# Which nanobody edits suit a Helotiales target?

A glutamate on one of the target's helices sits at the heart of this site, where it meets the starting nanobody through packing, a backbone hydrogen bond and a salt bridge. The target is a kinase domain-containing protein from Helotiales, possibly just one domain of it. The structures and outcomes here are all predictions, with no measured affinities behind them.

Target sequence: MSYNVYLIDRFGLPRNHHIIFVETHENGNGTGFVYQVTGSTQTGMEHEHKSTQRPEDSASFAGLKKFLGTVSHENYSSVASVVDGIPPPKKQFDGPRRIAPKEPVRRCQEWTQEAIEALMERGVLDTSAEEIISA

Starting nanobody: AVQLQASGGGFVQPGGSLRLSCAASGFRSFIGNMGWFRQAPGKEREFVSSISLLLGITNYADSVKGRFTISRDNSKNTVYLQMNSLRAEDTATYYCAKSRYIGGGREWIYWGQGTQVTVSS

Predicted complex (target, then binder):
Amino acid sequence: MSYNVYLIDRFGLPRNHHIIFVETHENGNGTGFVYQVTGSTQTGMEHEHKSTQRPEDSASFAGLKKFLGTVSHENYSSVASVVDGIPPPKKQFDGPRRIAPKEPVRRCQEWTQEAIEALMERGVLDTSAEEIISA
Amino acid sequence: AVQLQASGGGFVQPGGSLRLSCAASGFRSFIGNMGWFRQAPGKEREFVSSISLLLGITNYADSVKGRFTISRDNSKNTVYLQMNSLRAEDTATYYCAKSRYIGGGREWIYWGQGTQVTVSS
Repeated sequence: MSYNVYLIDRFGLPRNHHIIFVETHENGNGTGFVYQVTGSTQTGMEHEHKSTQRPEDSASFAGLKKFLGTVSHENYSSVASVVDGIPPPKKQFDGPRRIAPKEPVRRCQEWTQEAIEALMERGVLDTSAEEIISA
Repeated sequence: AVQLQASGGGFVQPGGSLRLSCAASGFRSFIGNMGWFRQAPGKEREFVSSISLLLGITNYADSVKGRFTISRDNSKNTVYLQMNSLRAEDTATYYCAKSRYIGGGREWIYWGQGTQVTVSS
């Protein structure tokens, strides 16, 4: 038995916010748990896990529900610990100024990709043989 | 061993365009980011653009947003940088790099030899 895992986006600036969604159906069809970082690059971000309704039903849903793979029921309890091992984005702005202007900005999308990579590397997320390709 | 081969540099007038390519070999997965850094003589190396190999998430330095577009072709293990509306300030050696997340941070571990871009007025 396994749960489907999706990448969800929600409206955000300057780029949409990304979330890892594990579709557990525990609170109804299409419901589950989300794993993300919240906060800002002005103050630093924090890990967050919470139950959620269907992502598609949120007013902030930006239209992306991308299948990433599956997590077994046995491995599901490891999802939180794996993603919590990826440090959240730190404070990177002091008002309008970049603290380290020569480095790439690291926001929720970057953290989310790192967390997905960690889940794959630990064998928690099974992405099958299909590769993920953007146009 | 991981190898990155950058190409496509050259001489161009201001306002012109160039397309850089970075072909990668020697790794087994679509994990990590590839990207471009640049270094002008007498200046520190600076980030230009990156793309995640798994999700296609892009990032751009503020100085190049709207003018440069990064893209990937995972079937060829190749990343492209389309550079439009080039300016004299874009003159630099452009380095392709590949990262992985390691422990406490993302590190740009693998580097190509660079390709020269010269924008002359």

That glutamate is the target's Glu117, and its partners are the binder's Ile31, Gly32 and Arg106. Numbering runs sequentially along each chain and follows no antibody scheme. Residues belong to the binder unless marked as the target's. The starting nanobody is the first running best.

## I31L

Does I31L weaken or strengthen binding to the target?

Result: It greatly strengthens predicted binding. In CDR1, Ile31 rests against target Glu117, while Leu31 also reaches target Glu121. Phe30 gains contact with target Ala129 and Ile133, and Leu54 with the same alanine. Leucine branches farther from the backbone, which may help the loop settle against the helix. This variant becomes the running best.

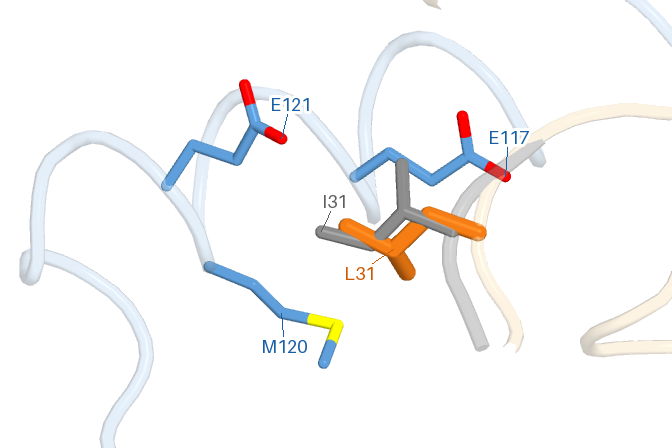
I31L, with the old side chain in gray, the new one in orange and target Glu117, Met120 and Glu121 in blue. In every panel, a dashed line is a polar contact in that particular model; some don't hold up in repeat predictions, and the text doesn't count them.

## L31R+S52L

Does the L31R+S52L variant bind more tightly than the running best does?

Result: No, it is predicted to bind far less tightly. Leu31 lies against target Glu117 and Glu121, and Ser52 in CDR2 hydrogen-bonds to target Gln113. The variant has no reliable modelled position, so its contacts are unknown. A leucine side chain cannot make serine's hydrogen bond, but either edit could be responsible.

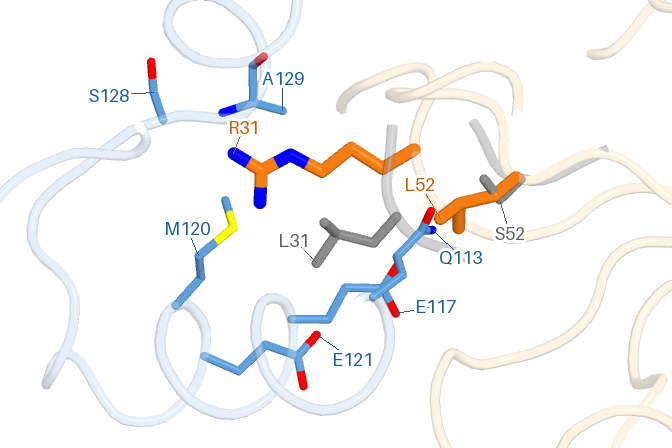
L31R+S52L laid onto the earlier design's pose, near target Gln113, Glu117 and Glu121.

## L54F+G104M

What is the best estimate of whether L54F+G104M strengthens, weakens or preserves binding?

Result: It weakens it sharply, by this computed estimate. Leu54 in CDR2 nestles against target Ala129 and Ile132, while Gly104 in CDR3 only grazes target Pro87. Both edits add bulk and might crowd the interface, though the variant's placement is too uncertain to show this.

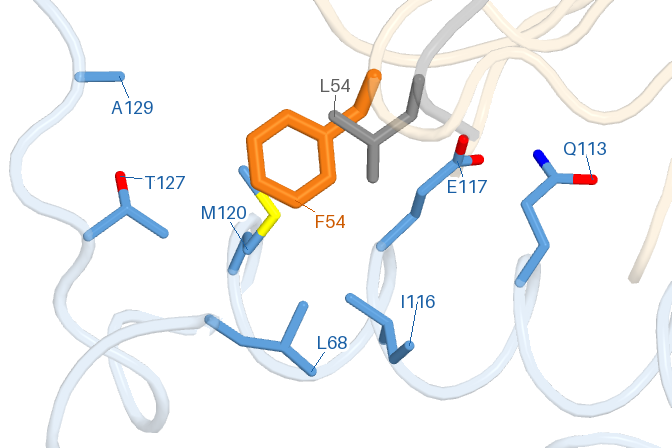
L54F among target Gln113, Ile116, Met120 and Ala129.

## G32L+R106N

Does G32L+R106N leave binding intact?

Result: No, it severely impairs predicted binding. The Gly32 backbone hydrogen-bonds to target Glu117, and Arg106 in CDR3 forms a salt bridge with target Glu114. Leucine may obstruct that close backbone approach, and asparagine lacks the charge. No dependable complex emerges, and the two effects cannot be separated.

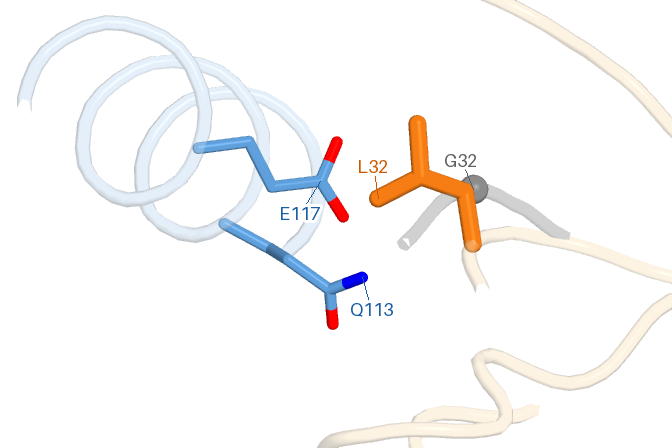
G32L laid onto the earlier design's pose, beside target Gln113 and Glu117.

## L31A+Y101F

Is L31A+Y101F likely to harm binding?

Result: Yes, it is predicted to be very harmful. Alanine removes most of the side chain that meets target Glu117 and Glu121. Phenylalanine removes the hydroxyl from Tyr101, a CDR3 residue touching target Ile86. Lost packing is a plausible cause, but the variant cannot be placed with confidence and neither edit is isolated.

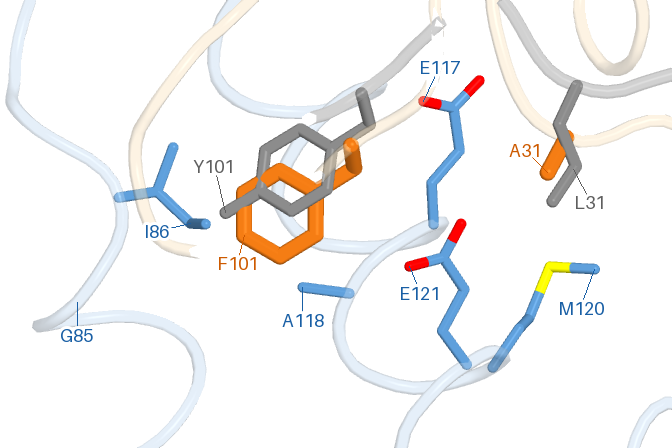
L31A+Y101F near target Ile86, Glu117 and Glu121.

## Y101L

Does Y101L make the nanobody bind the target better?

Result: Yes, predicted binding goes up. Where Tyr101 touches only target Ile86, Leu101 keeps that contact and adds target Glu114, Glu117 and Ala118. The smaller, branched side chain seems to fit the helix surface better than a flat ring does. Y101L joins I31L in the running best.

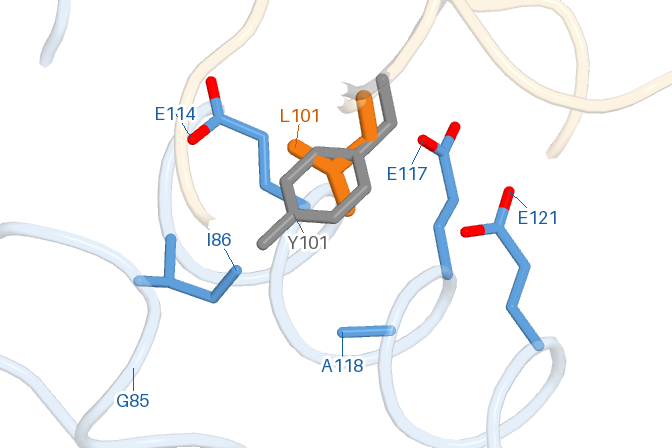
Y101L beside target Ile86, Glu114, Glu117 and Ala118.

## L55E+L101F

Does L55E+L101F weaken or strengthen binding?

Result: It greatly weakens predicted binding. Leu55 in CDR2 sits against target Leu7, Lys66 and Gln113, with a backbone hydrogen bond to that glutamine. Glutamate may be costly to bury there despite the nearby lysine, and phenylalanine returns a ring to position 101. Without a trustworthy bound structure, both explanations remain tentative.

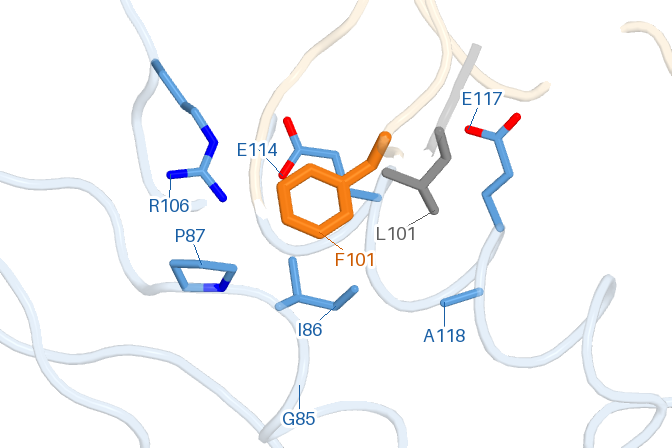
L101F near target Ile86, Glu114, Glu117 and Ala118.

## S29F

Does the S29F variant bind more tightly than the running best does?

Result: No, far less tightly, as modelled. Neither serine nor phenylalanine at this CDR1 position makes steady contact with the target. Elsewhere, Leu31 loses target Met120, and Leu54 trades target Ala129 for that methionine. An indirect effect on loop shape is possible, but the contacts do not explain so large a drop.

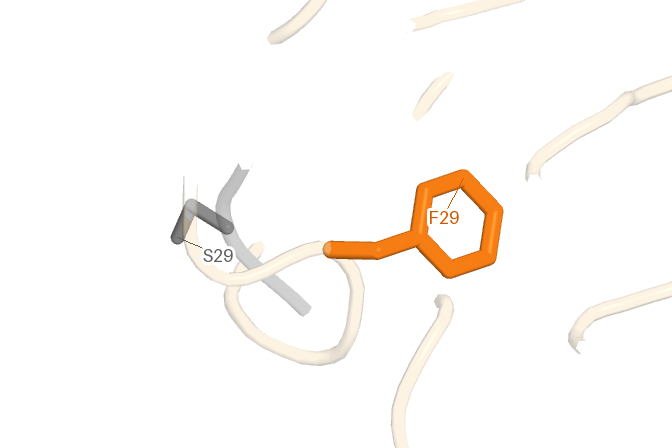
S29F, with no target residue close enough to be drawn.

## R106K

On a best estimate, does R106K strengthen, weaken or preserve binding?

Result: It weakens it greatly, by this prediction. Arg106 lies against target Glu114 and forms salt bridges with both it and target Glu117. Lys106 merely brushes target Glu114, and Thr58 loses a backbone hydrogen bond to target Arg15. Positive charge alone appears insufficient, so arginine's reach and broad guanidinium group probably matter.

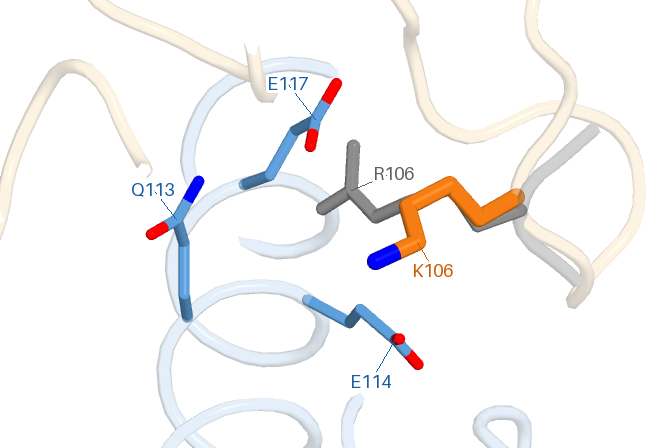
R106K beside target Gln113, Glu114 and Glu117.

## L55G

Does L55G leave binding intact?

Result: No, predicted binding is badly impaired. Glycine removes the side chain that meets target Leu7, Lys66 and Gln113, and the variant finds no convincing position on the target. Lost nonpolar packing and a more flexible CDR2 could both contribute.

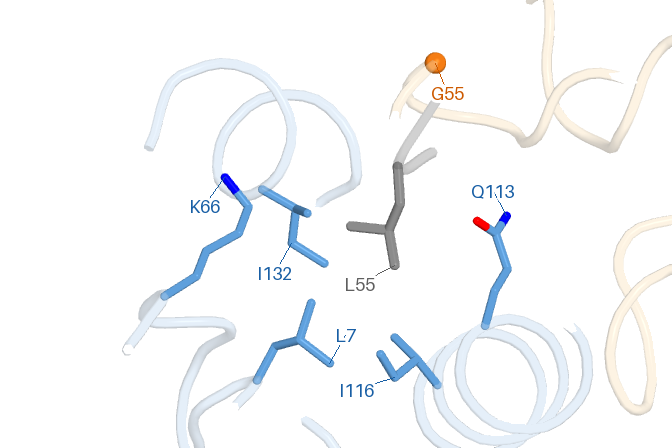
L55G laid onto the earlier design's pose, near target Leu7, Lys66 and Gln113.

## S52Y+G105R

Is S52Y+G105R likely to harm binding?

Result: No, it is predicted to be beneficial. Ser52 hydrogen-bonds to target Gln113, whereas Tyr52 spreads across target Glu110, Gln113 and Glu114 and hydrogen-bonds to the last. In CDR3, Arg105 reaches target Pro87, where glycine has no steady contact. Leu54 also gains target Gln113, and Ile57 gains target Glu110. This variant alone cannot assign the credit, and both edits enter the running best.

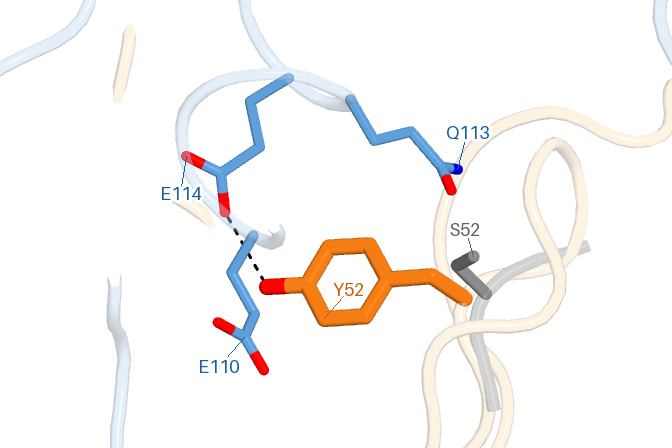
S52Y beside target Glu110, Gln113 and Glu114.

## F30T+Y52T

Does F30T+Y52T make the nanobody bind better?

Result: No, it is expected to bind worse. Phe30 in CDR1 covers target Ala129, Glu130 and Ile133, but Thr30 only skims target Met120. Thr52 touches and hydrogen-bonds to target Gln113 without reaching the glutamates. Leu55 gains target Lys66, while Leu54 loses target Gln113, Ala129 and Ile132. Thinner packing on the target's C-terminal helix may explain the decline.

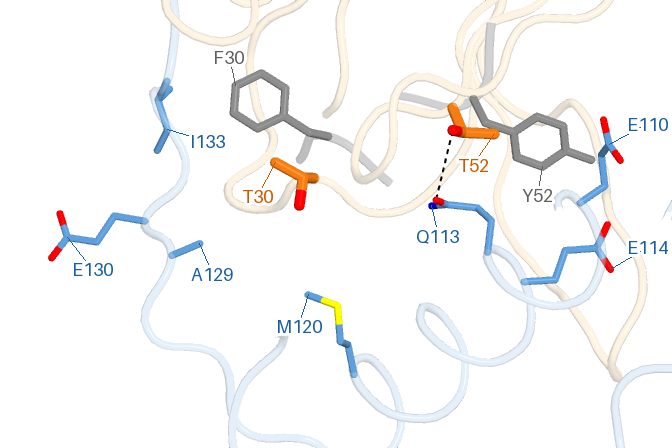
F30T+Y52T near target Gln113, Met120, Ala129 and Ile133.

## Y52S+L55V

Does Y52S+L55V weaken or strengthen binding?

Result: It weakens modelled binding by a wide margin. Ser52 keeps only target Gln113, while Val55 keeps target Leu7 but loses its packing and backbone hydrogen bond with that glutamine. The nanobody shifts: Phe30 leaves target Ala129 and Ile133, and Leu31 leaves target Glu117. New contacts from Leu54 to target Leu68 and from Leu101 to target Glu117 apparently do not compensate.

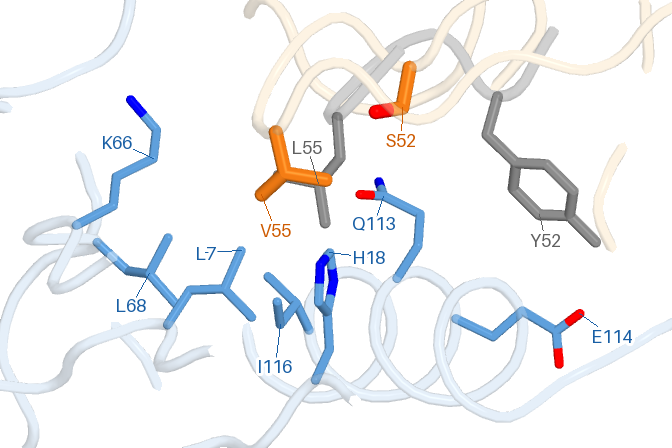
Y52S+L55V near target Leu7, Gln113 and Glu114.

## F30S+L55G

Does the F30S+L55G variant bind more tightly than the running best does?

Result: No, much less tightly, in the prediction. Ser30 retains just a glancing contact with target Glu130, and Gly55 keeps only the backbone hydrogen bond to target Gln113. The binder moves, taking Leu54 off target Ala129 and Ile132. Losing two hydrophobic side chains seems to outweigh the gains, which include a salt bridge from Asp62 to target Arg98.

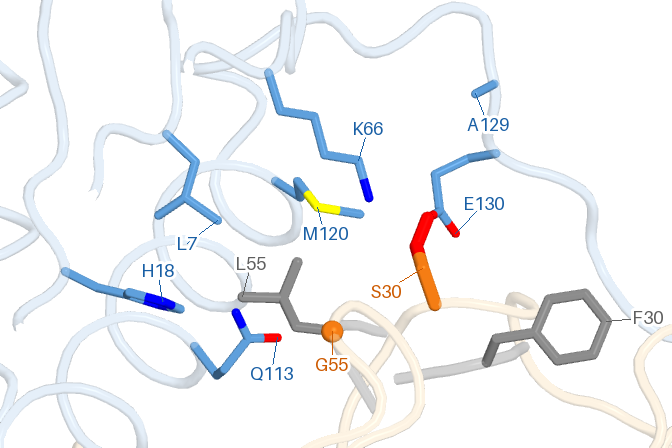
F30S+L55G near target Leu7, Gln113, Ala129 and Glu130.

## L55G alongside Tyr52 and Arg105

On a best estimate, does L55G strengthen, weaken or preserve binding in the present running best?

Result: It weakens it greatly, by this computed estimate. The backbone hydrogen bond to target Gln113 survives, but side-chain contact with that residue and target Leu7 disappears. Phe30 and Leu54 both lose target Ala129, although Ile57 gains target Gln113 and Leu101 gains target Ala118. The leucine side chain therefore seems important in itself, perhaps also for positioning its neighbours.

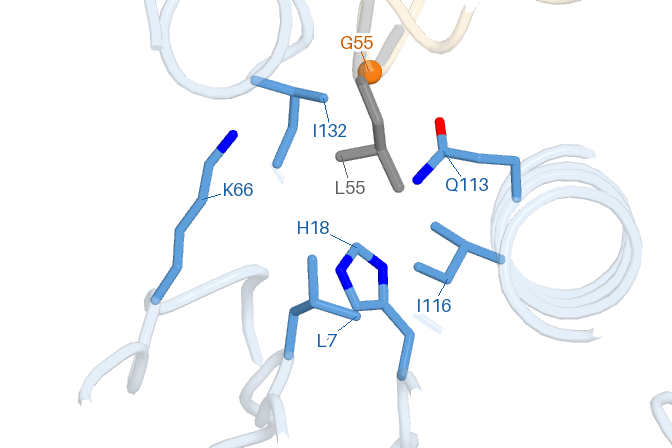
L55G beside target Leu7, Gln113 and Ile116.

## Y52S

Does Y52S leave binding intact?

Result: Yes, predicted binding is essentially untouched. Serine gives up target Glu110 and Glu114 but touches and hydrogen-bonds to target Gln113. Ile57 loses target Glu110, and Asp62 gains a salt bridge to target Arg98. Since the ring appears dispensable, G105R probably accounts for the gain from S52Y+G105R, and L55V for the loss from Y52S+L55V. The running best keeps Tyr52.

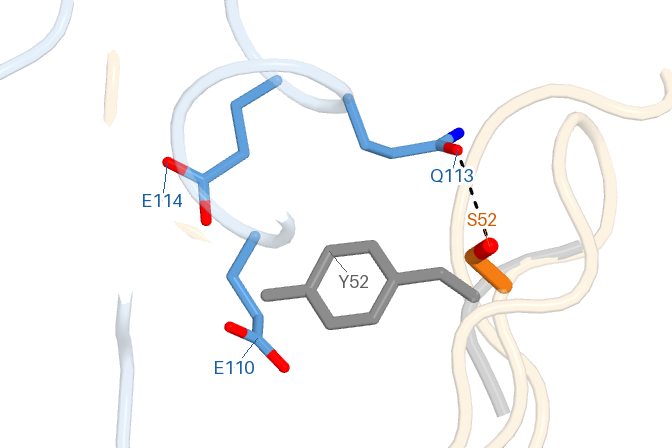
Y52S beside target Glu110, Gln113 and Glu114.

## L54Y+L55F

Is L54Y+L55F likely to harm binding?

Result: Yes, the predicted harm is large. Tyr54 keeps target Gln113 but exchanges target Ile116, Ala129 and Ile132 for target Leu68 and Met120. Phe55 retains leucine's contacts and adds target Ile116. Gly32 gains a backbone hydrogen bond to target Gln113 and Asp62 pairs with target Arg98, but Phe30 loses target Ala129. The rings may be too bulky to preserve packing on the C-terminal helix, though neither is tested alone.

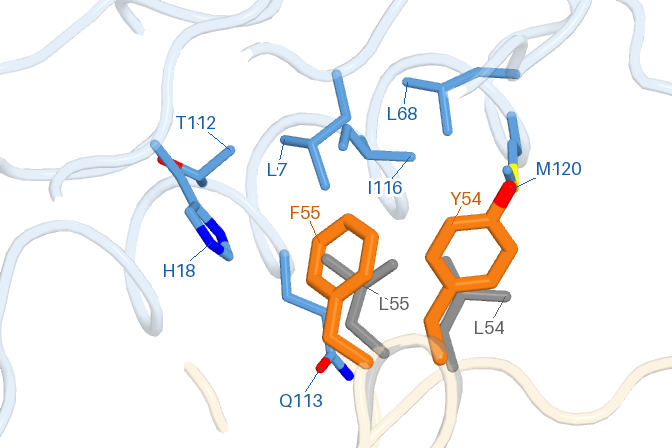
L54Y+L55F among target Leu7, Leu68, Gln113, Ile116 and Met120.

## Which design ranks highest?

The overall best is I31L+S52Y+Y101L+G105R. It is predicted to bind far better than the starting nanobody, and its interface is modelled with confidence.

Final sequence: AVQLQASGGGFVQPGGSLRLSCAASGFRSFLGNMGWFRQAPGKEREFVSSIYLLLGITNYADSVKGRFTISRDNSKNTVYLQMNSLRAEDTATYYCAKSRLIGGRREWIYWGQGTQVTVSS

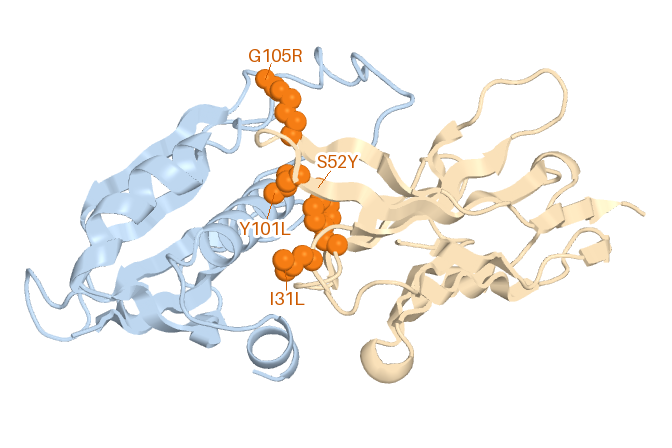
The whole final complex, with the target in pale blue, the binder in pale orange and the side chains that differ from the start as orange spheres.

## What does this target want from a binder?

The predictions favor close packing along the target's acidic helix, from Glu110 to Glu121. Leucine outperforms isoleucine at binder position 31 and tyrosine at 101, while the Gly32 backbone bonds to target Glu117. Arginine at 106 supplies the salt bridge to target Glu114, and arginine at 105 probably helps by reaching target Pro87. Position 52 accepts serine or tyrosine, each of which hydrogen-bonds to the helix.

Beside that helix, the predictions favor hydrophobic side chains: Leu55 against target Leu7, and Phe30 and Leu54 against the C-terminal helix around target Ala129. The evidence is firmest for Leu55, since the other two change only in paired edits.

The clearest things to avoid are glycine at 55, lysine at 106 and phenylalanine at 29, even though that last position makes no steady target contact. With less certainty, the predictions also disfavor valine or glutamate at 55, aromatic rings at 54 and small polar residues at 30.